Reading a minibinder interface one change at a time

A lone tryptophan sat at one edge of this site, a mostly helical surface of small and aliphatic side chains mixed with polar and charged ones. The target was a methionyl-tRNA synthetase-related protein from Pseudomonas amygdali, and the binder had 71 residues. All structures and outcomes here were computed, with the modelled interface judged and nothing measured.

Target sequence: MSTSRNHAIWVGDLAREACADSARLYLASIAPEQSEGDFRLTHFRAWREQIFDEFFPALLDAGKHRDDNWWSGICGADAGLLEALRLQWSRAAEPAQFSMKGMAQVLLDVIAIARARLAEGRPVSHLAAFIAVAGKALIPEMSAQIMTAFGLPEARVNATLMNGSAAEYSI

Starting binder: SRSGILVDPDNLAIEQDGKIVLVVPLDPSLRRMLIEDPDAARAIIESRGARNGADPEAVEKAIEEAREALR

Predicted starting complex, target first:
Amino acid sequence: MSTSRNHAIWVGDLAREACADSARLYLASIAPEQSEGDFRLTHFRAWREQIFDEFFPALLDAGKHRDDNWWSGICGADAGLLEALRLQWSRAAEPAQFSMKGMAQVLLDVIAIARARLAEGRPVSHLAAFIAVAGKALIPEMSAQIMTAFGLPEARVNATLMNGSAAEYSI
Amino acid sequence: SRSGILVDPDNLAIEQDGKIVLVVPLDPSLRRMLIEDPDAARAIIESRGARNGADPEAVEKAIEEAREALR
Repeated sequence: MSTSRNHAIWVGDLAREACADSARLYLASIAPEQSEGDFRLTHFRAWREQIFDEFFPALLDAGKHRDDNWWSGICGADAGLLEALRLQWSRAAEPAQFSMKGMAQVLLDVIAIARARLAEGRPVSHLAAFIAVAGKALIPEMSAQIMTAFGLPEARVNATLMNGSAAEYSI
Repeated sequence: SRSGILVDPDNLAIEQDGKIVLVVPLDPSLRRMLIEDPDAARAIIESRGARNGADPEAVEKAIEEAREALR
């Protein structure tokens, strides 16, 4: 079956070469909403290597060695940062002004912070929880893997991180 | 020959060769990070710069200018 364009052949190669999560996040991040998007295969491959081949495996490994009680401290240790990220997320995900590029941008921002902290040997469990919840639309498979690796109950994390501190009991 | 940097109340922007290559909106959340958690803000802005091909030296200068402007 022929694709509709030369770029469709590229997209087919992209899907075969990389997981759907990486393609989806990358393409959302270059969506032409406020700046001109430009797809470059070499840029995608370099980015994917840094994030999906290096960072995410390291993040999942960090989850396997975590302290099981880490969740009780998440609100205190980085409350200000998590609040700032939550507000950015709510602006991008707001139904009246929904922006897929904006949601991808927030996700990439949190990934950048977590990546820097991993390189320094600093705790990342609260950022991993944020990535998993915020990533459900764009990187659902990786989101599920992070939830599993860190032992995170999705409803509790979602209520705490995305809706503020008021509703650990919310679904 | 060099990058232009513009930091104002609403944006951190980098111009290279007459083109805007990076615009980082300085919304309240990012402003707070620039002051209270500068390592997080730096990680964000550097990552955005790299994805948009911004000159790393211009990005570093823009971060410092933004921090100074917000103090």

The binder engaged the target mainly through two helices, the first lying against target Leu81, Ala84 and Gln88, the second against Gln105, Asp109 and Ile113. Each step changed the incumbent, the best design so far.

The first step combined p.Leu30Met and p.Arg51Asn. Binder Leu30, in the first helix, had grazed target Gln88, while Arg51, in the second, had packed against His43 and Leu108 and hydrogen-bonded to Gln105. The predicted interface was plausibly more stable, and both changes were carried forward. Met30 still grazed Gln88, Asn51 only brushed target His43 and Trp47, and binder Ala43 lost touch with Ala112. These thinner contacts did not explain the gain.

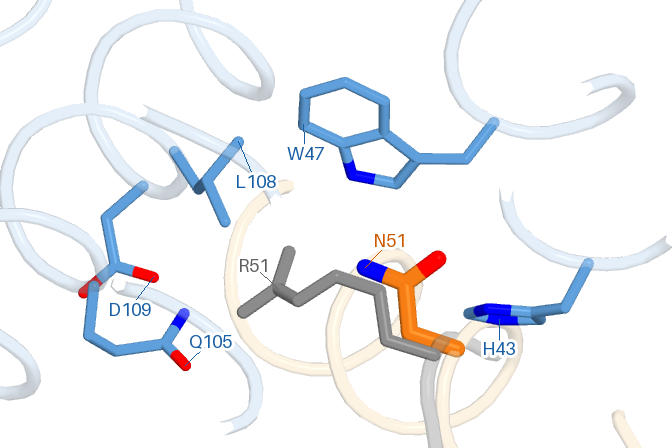
The p.Arg51Asn change near target His43, Trp47 and Gln105, with the old side chain gray, the new one orange and target residues blue. In every panel, a dashed line is a polar contact in that particular model; the text goes by what most predictions agree on, which may be fewer bonds.

Next came p.Ser29Asp and p.Arg32Asn, both in the first helix. Binder Ser29 had hydrogen-bonded to the backbone of target Ala84 and packed against Ala84 and Gln88; Arg32 had rested on Gly80. The variant was predicted to associate far less readily than the incumbent. Asp29 kept only the Ala84 packing, Asn32 found no lasting partner, and binder Ala40 and Ala43 slipped off Leu81 and Ile113, respectively. Both helices seemed to have been unsettled.

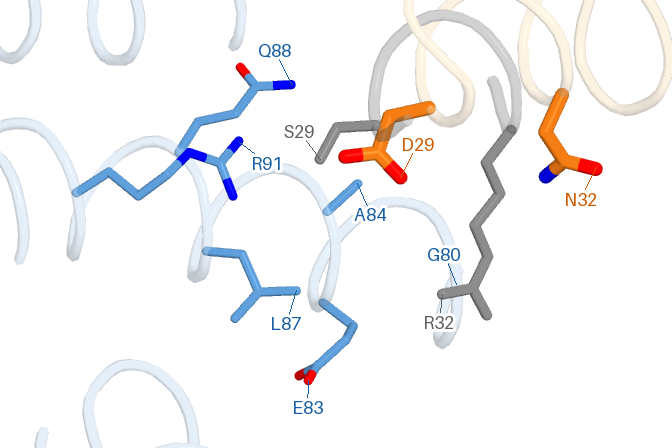
The p.Ser29Asp and p.Arg32Asn changes beside target Gly80, Ala84 and Gln88.

The third step paired p.Met33Val with p.Arg48Gly. Binder Met33 had packed against target Leu81 and Ala84, while Arg48, in the second helix, had lain along Gln105 and formed a salt bridge with Asp109. The pair was computed to be strongly unfavorable for binding. No reliable bound arrangement emerged. Glycine removed the charge partner for Asp109 and tends to loosen helices, though the shorter valine may also have contributed.

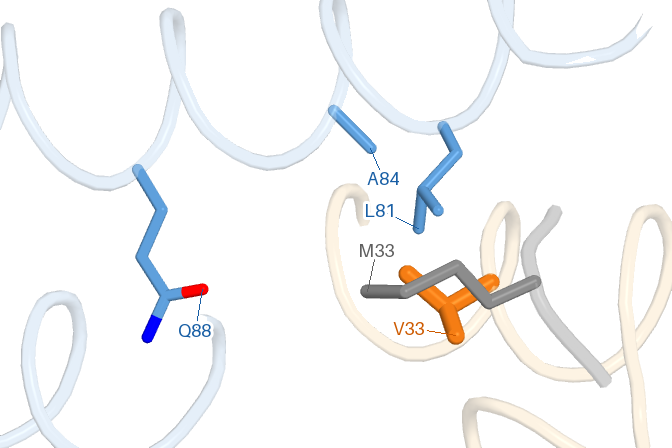
The p.Met33Val change beside target Leu81 and Ala84.

Then p.Ala40Met and p.Ala43Met lengthened two side chains in the second helix. Both alanines had touched target Ile113, and Ala40 also Leu81. Predicted affinity fell sharply. The binder could not be placed with confidence, which suggested that this close approach left too little room for at least one methionine.

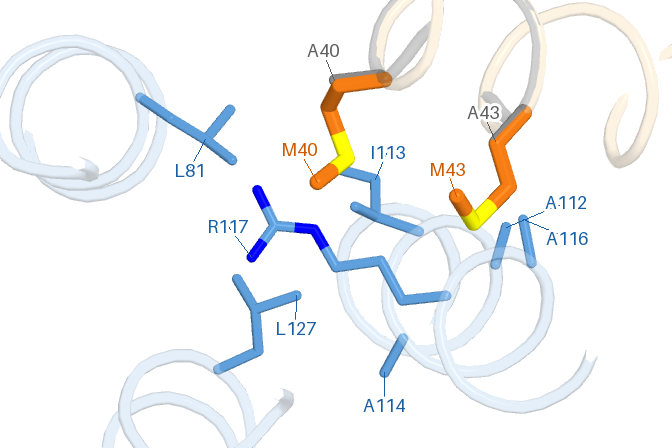
The p.Ala40Met and p.Ala43Met changes, overlaid on the earlier pose near target Leu81, Ala112 and Ile113.

In the fifth step, p.Ser29Asp returned with p.Arg32Leu, again replacing the binder serine at target Ala84 and Gln88 and the arginine at Gly80. The modelled interface was plausibly much less stable. Asp29 touched Ala84 and formed a salt bridge with target Arg91, but Leu32 made no consistent contact and binder Ala40 left Leu81. The new ion pair apparently could not offset the losses, although both aspartate variants also lacked Arg32, so the cause remained ambiguous.

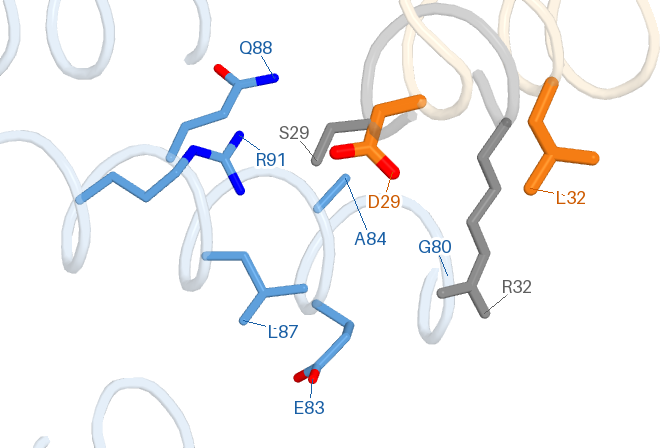
The p.Ser29Asp and p.Arg32Leu changes near target Gly80, Ala84 and Arg91.

The sixth step tried p.Ser29Leu and p.Met30Thr, where the binder serine had met target Ala84 and Gln88 and the methionine had skimmed Gln88. This variant was expected to associate less readily than the incumbent. Leu29 reached Ala84, Leu85, Gln88 and Asp109, and its backbone hydrogen-bonded to Gln88, but Thr30 had no stable partner and binder Ala40 lost Leu81. The bulkier leucine may have gained its contacts by displacing the binder.

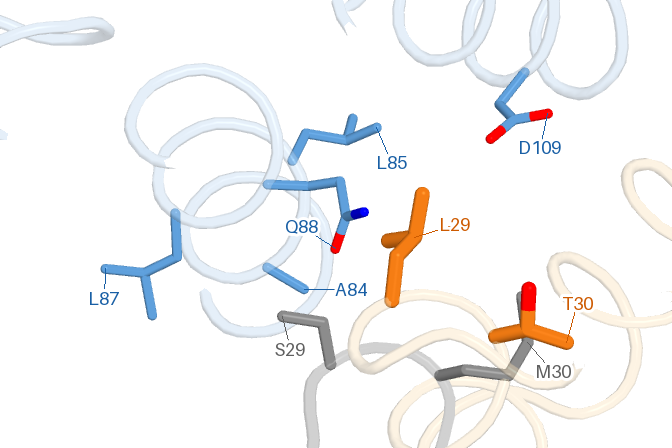
The p.Ser29Leu and p.Met30Thr changes near target Ala84, Leu85 and Gln88.

The seventh step brought p.Ser29Pro and p.Met33Ile. Binder Ser29 had supplied the hydrogen bond to target Ala84, and Met33 had covered Leu81 and Ala84. The pair was predicted to be favorable for binding, and this became the incumbent. Pro29 packed against Ala84 and Gln88 without the serine's bond, Ile33 kept the methionine's partners, and binder Asp27 gained a hydrogen bond to Gln88. Proline may have steadied the start of the helix while isoleucine provided less flexible hydrophobic packing, but their contributions were not separated.

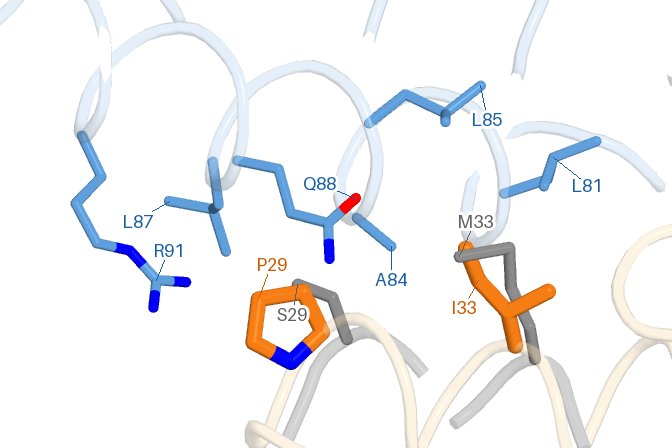
The p.Ser29Pro and p.Met33Ile changes against target Leu81, Ala84 and Gln88.

After that, p.Arg32Gly and p.Arg48Tyr replaced the binder arginines that had met target Gly80 and, in the second helix, Gln105 and Asp109. Modelled affinity weakened greatly. No dependable complex was obtained. Tyrosine could not reproduce the salt bridge to Asp109, and glycine may have softened the first helix.

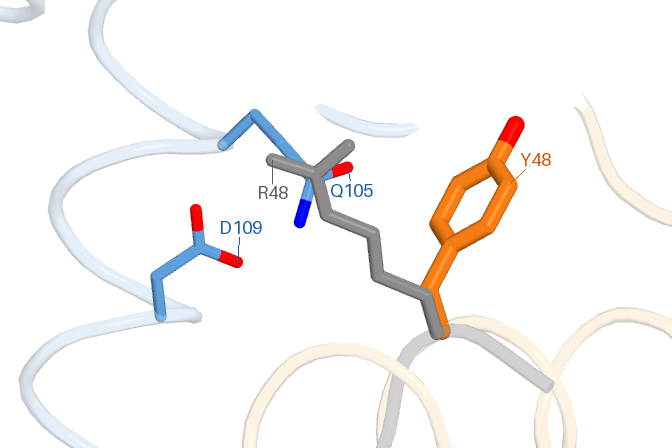
The p.Arg48Tyr change, overlaid on the earlier pose beside target Gln105 and Asp109.

The ninth step coupled p.Ile44Arg with p.Arg48Tyr. Binder Ile44 had packed against target Asp109 and Ile113, one turn from the Arg48 salt bridge. The predicted interface was plausibly far less stable. The binder's position became uncertain, so an arginine one turn earlier evidently did not substitute for Arg48, perhaps because it put charge against the nonpolar Ile113.

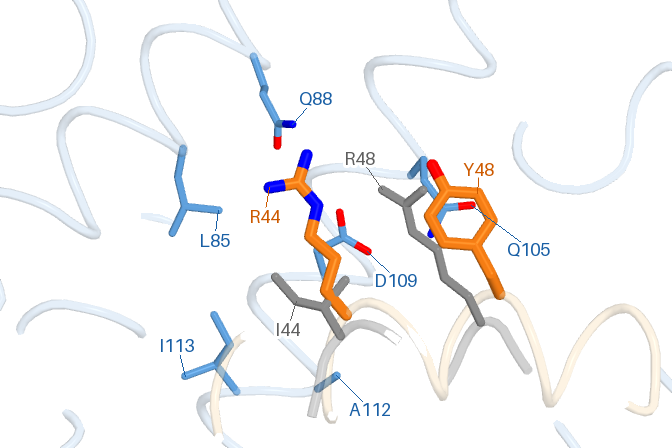
The p.Ile44Arg and p.Arg48Tyr changes, overlaid on the earlier pose near target Gln105, Asp109 and Ile113.

With p.Met30Lys and p.Glu36Tyr, the changes fell on the first helix, where binder Met30 had only brushed target Gln88 and Glu36 had no persistent contact. The variant was computed to associate much less readily than the incumbent. It had no well-defined placement, a result those sparse original contacts did not explain.

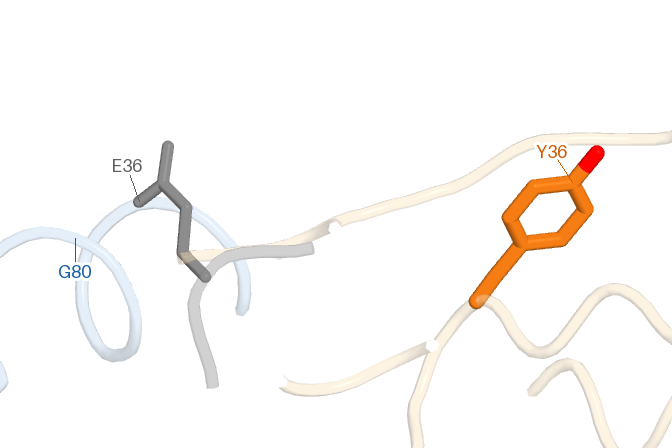
The p.Glu36Tyr change, overlaid on the earlier pose near target Gly80.

The eleventh step joined p.Asp27Gln and p.Ala40Glu. Binder Asp27, in the loop before the first helix, had hydrogen-bonded to target Gln88 and paired with Arg91; Ala40 had nestled against Leu81 and Ile113. These changes were predicted to be highly unfavorable for binding. No trustworthy complex resulted. Glutamine gave up the charge that suited Arg91, and glutamate probably brought unwelcome bulk and charge to a hydrophobic patch.

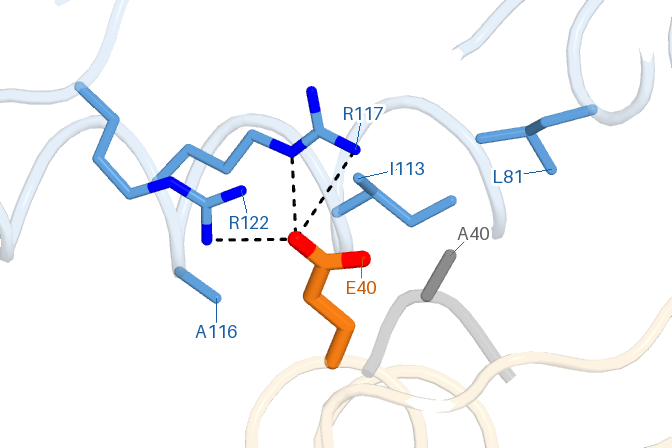
The p.Ala40Glu change near target Leu81, Ile113 and Arg117.

Then came p.Asp39Asn and p.Ala40Leu in the second helix. Binder Asp39 had lacked a regular partner, while Ala40 had touched target Leu81 and Ile113. Expected affinity dropped steeply. The docking was again uncertain. Since leucine matched the patch in chemistry, size seemed the likelier problem, consistent with the methionine and glutamate variants.

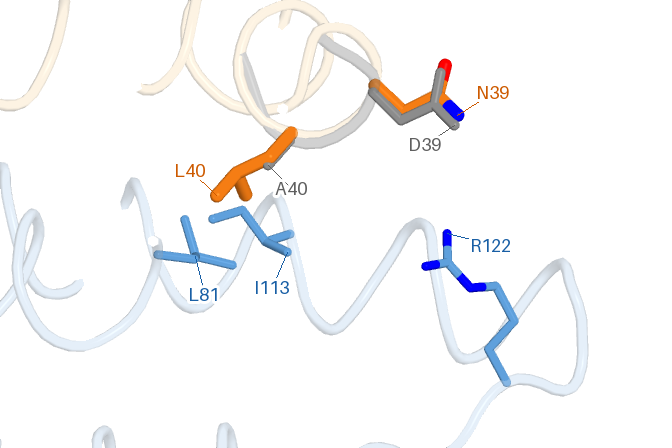
The p.Asp39Asn and p.Ala40Leu changes, overlaid on the earlier pose near target Leu81 and Ile113.

The thirteenth step made p.Met30Phe and p.Ala43Asp. Binder Met30 had lightly touched target Gln88, and Ala43 had lain against Ile113. The computed interface was plausibly much less stable. No convincing arrangement was found. A carboxylate beside Ile113 would be costly to strip of water, though the large phenylalanine could also have interfered.

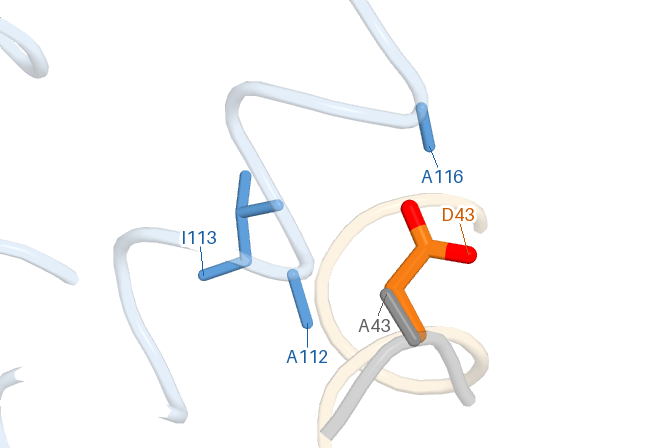
The p.Ala43Asp change beside target Ala112, Ile113 and Ala116.

Next were p.Asp37Glu and p.Asp39Ser. Binder Asp37, in the loop between the helices, had formed a salt bridge with target Arg117 while lying near the like-charged Asp78; Asp39 had held no steady contact. The variant was predicted to associate far less readily than the incumbent. Glu37 paired with target Arg122 instead and Ser39 hydrogen-bonded to Glu120, while binder Asp27 lost its bond to Gln88 and Arg32 left Gly80. The new polar contacts seemed to come at the first helix's expense.

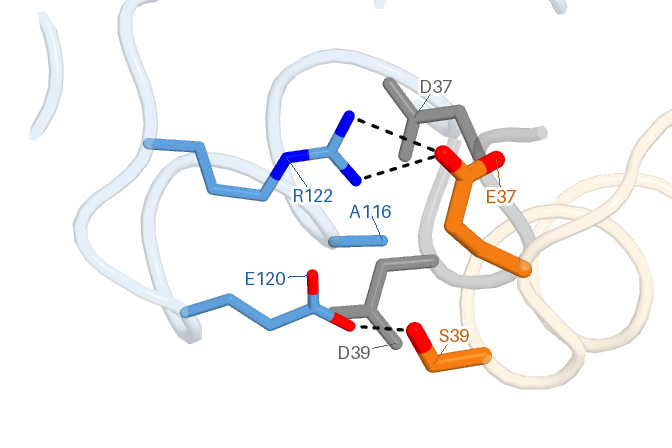
The p.Asp37Glu and p.Asp39Ser changes near target Glu120 and Arg122, with the old binder overlaid on the new pose.

The fifteenth step combined p.Asp27Glu and p.Asn51Phe. Binder Asp27 had engaged target Gln88 and Arg91, and Asn51 had skimmed His43 and Trp47. The pair was modelled as strongly unfavorable for binding. The binder found no assured position. Glutamate kept the charge but may have overshot its partners, or phenylalanine may have crowded the aromatic edge of the site.

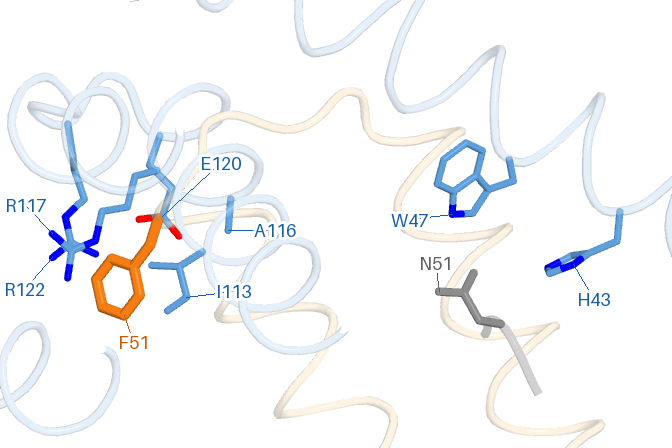
The p.Asp27Glu and p.Asn51Phe variant, overlaid on the earlier pose, with target His43 and Trp47 among the residues drawn.

The best design overall was that of the seventh step, carrying p.Ser29Pro, p.Leu30Met, p.Met33Ile and p.Arg51Asn. It was predicted to bind better than the start, with a confidently modelled interface.

Final binder: SRSGILVDPDNLAIEQDGKIVLVVPLDPPMRRILIEDPDAARAIIESRGANNGADPEAVEKAIEEAREALR

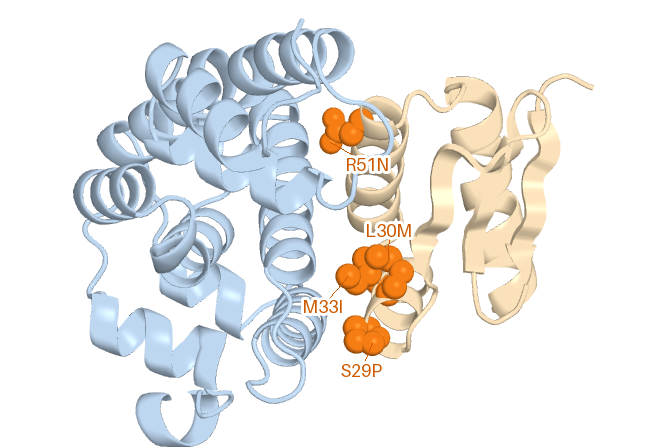
The whole final complex, with the target pale blue, the binder pale orange and the side chains that differ from the start as orange spheres.

Because the changes came in pairs, the preferences at single positions remained inferences. The predictions favored a compact nonpolar center: binder Pro29 against target Ala84 and Gln88, Ile33 against Leu81 and Ala84, and Ala40, Ala43 and Ile44 around Ile113. Around it they favored well-placed charges, with binder Asp27 at target Arg91 and Gln88, Asp37 at Arg117 and Arg48 at Asp109, plus Arg32 resting on Gly80. Binder Met30 and Asn51 were retained despite only light contact. The predictions argued against bulk or charge at binder positions 40 and 43, aspartate or leucine at 29, replacing Arg32 or Arg48, and lengthening the loop aspartates. Added contacts did not pay when the existing fit was disturbed.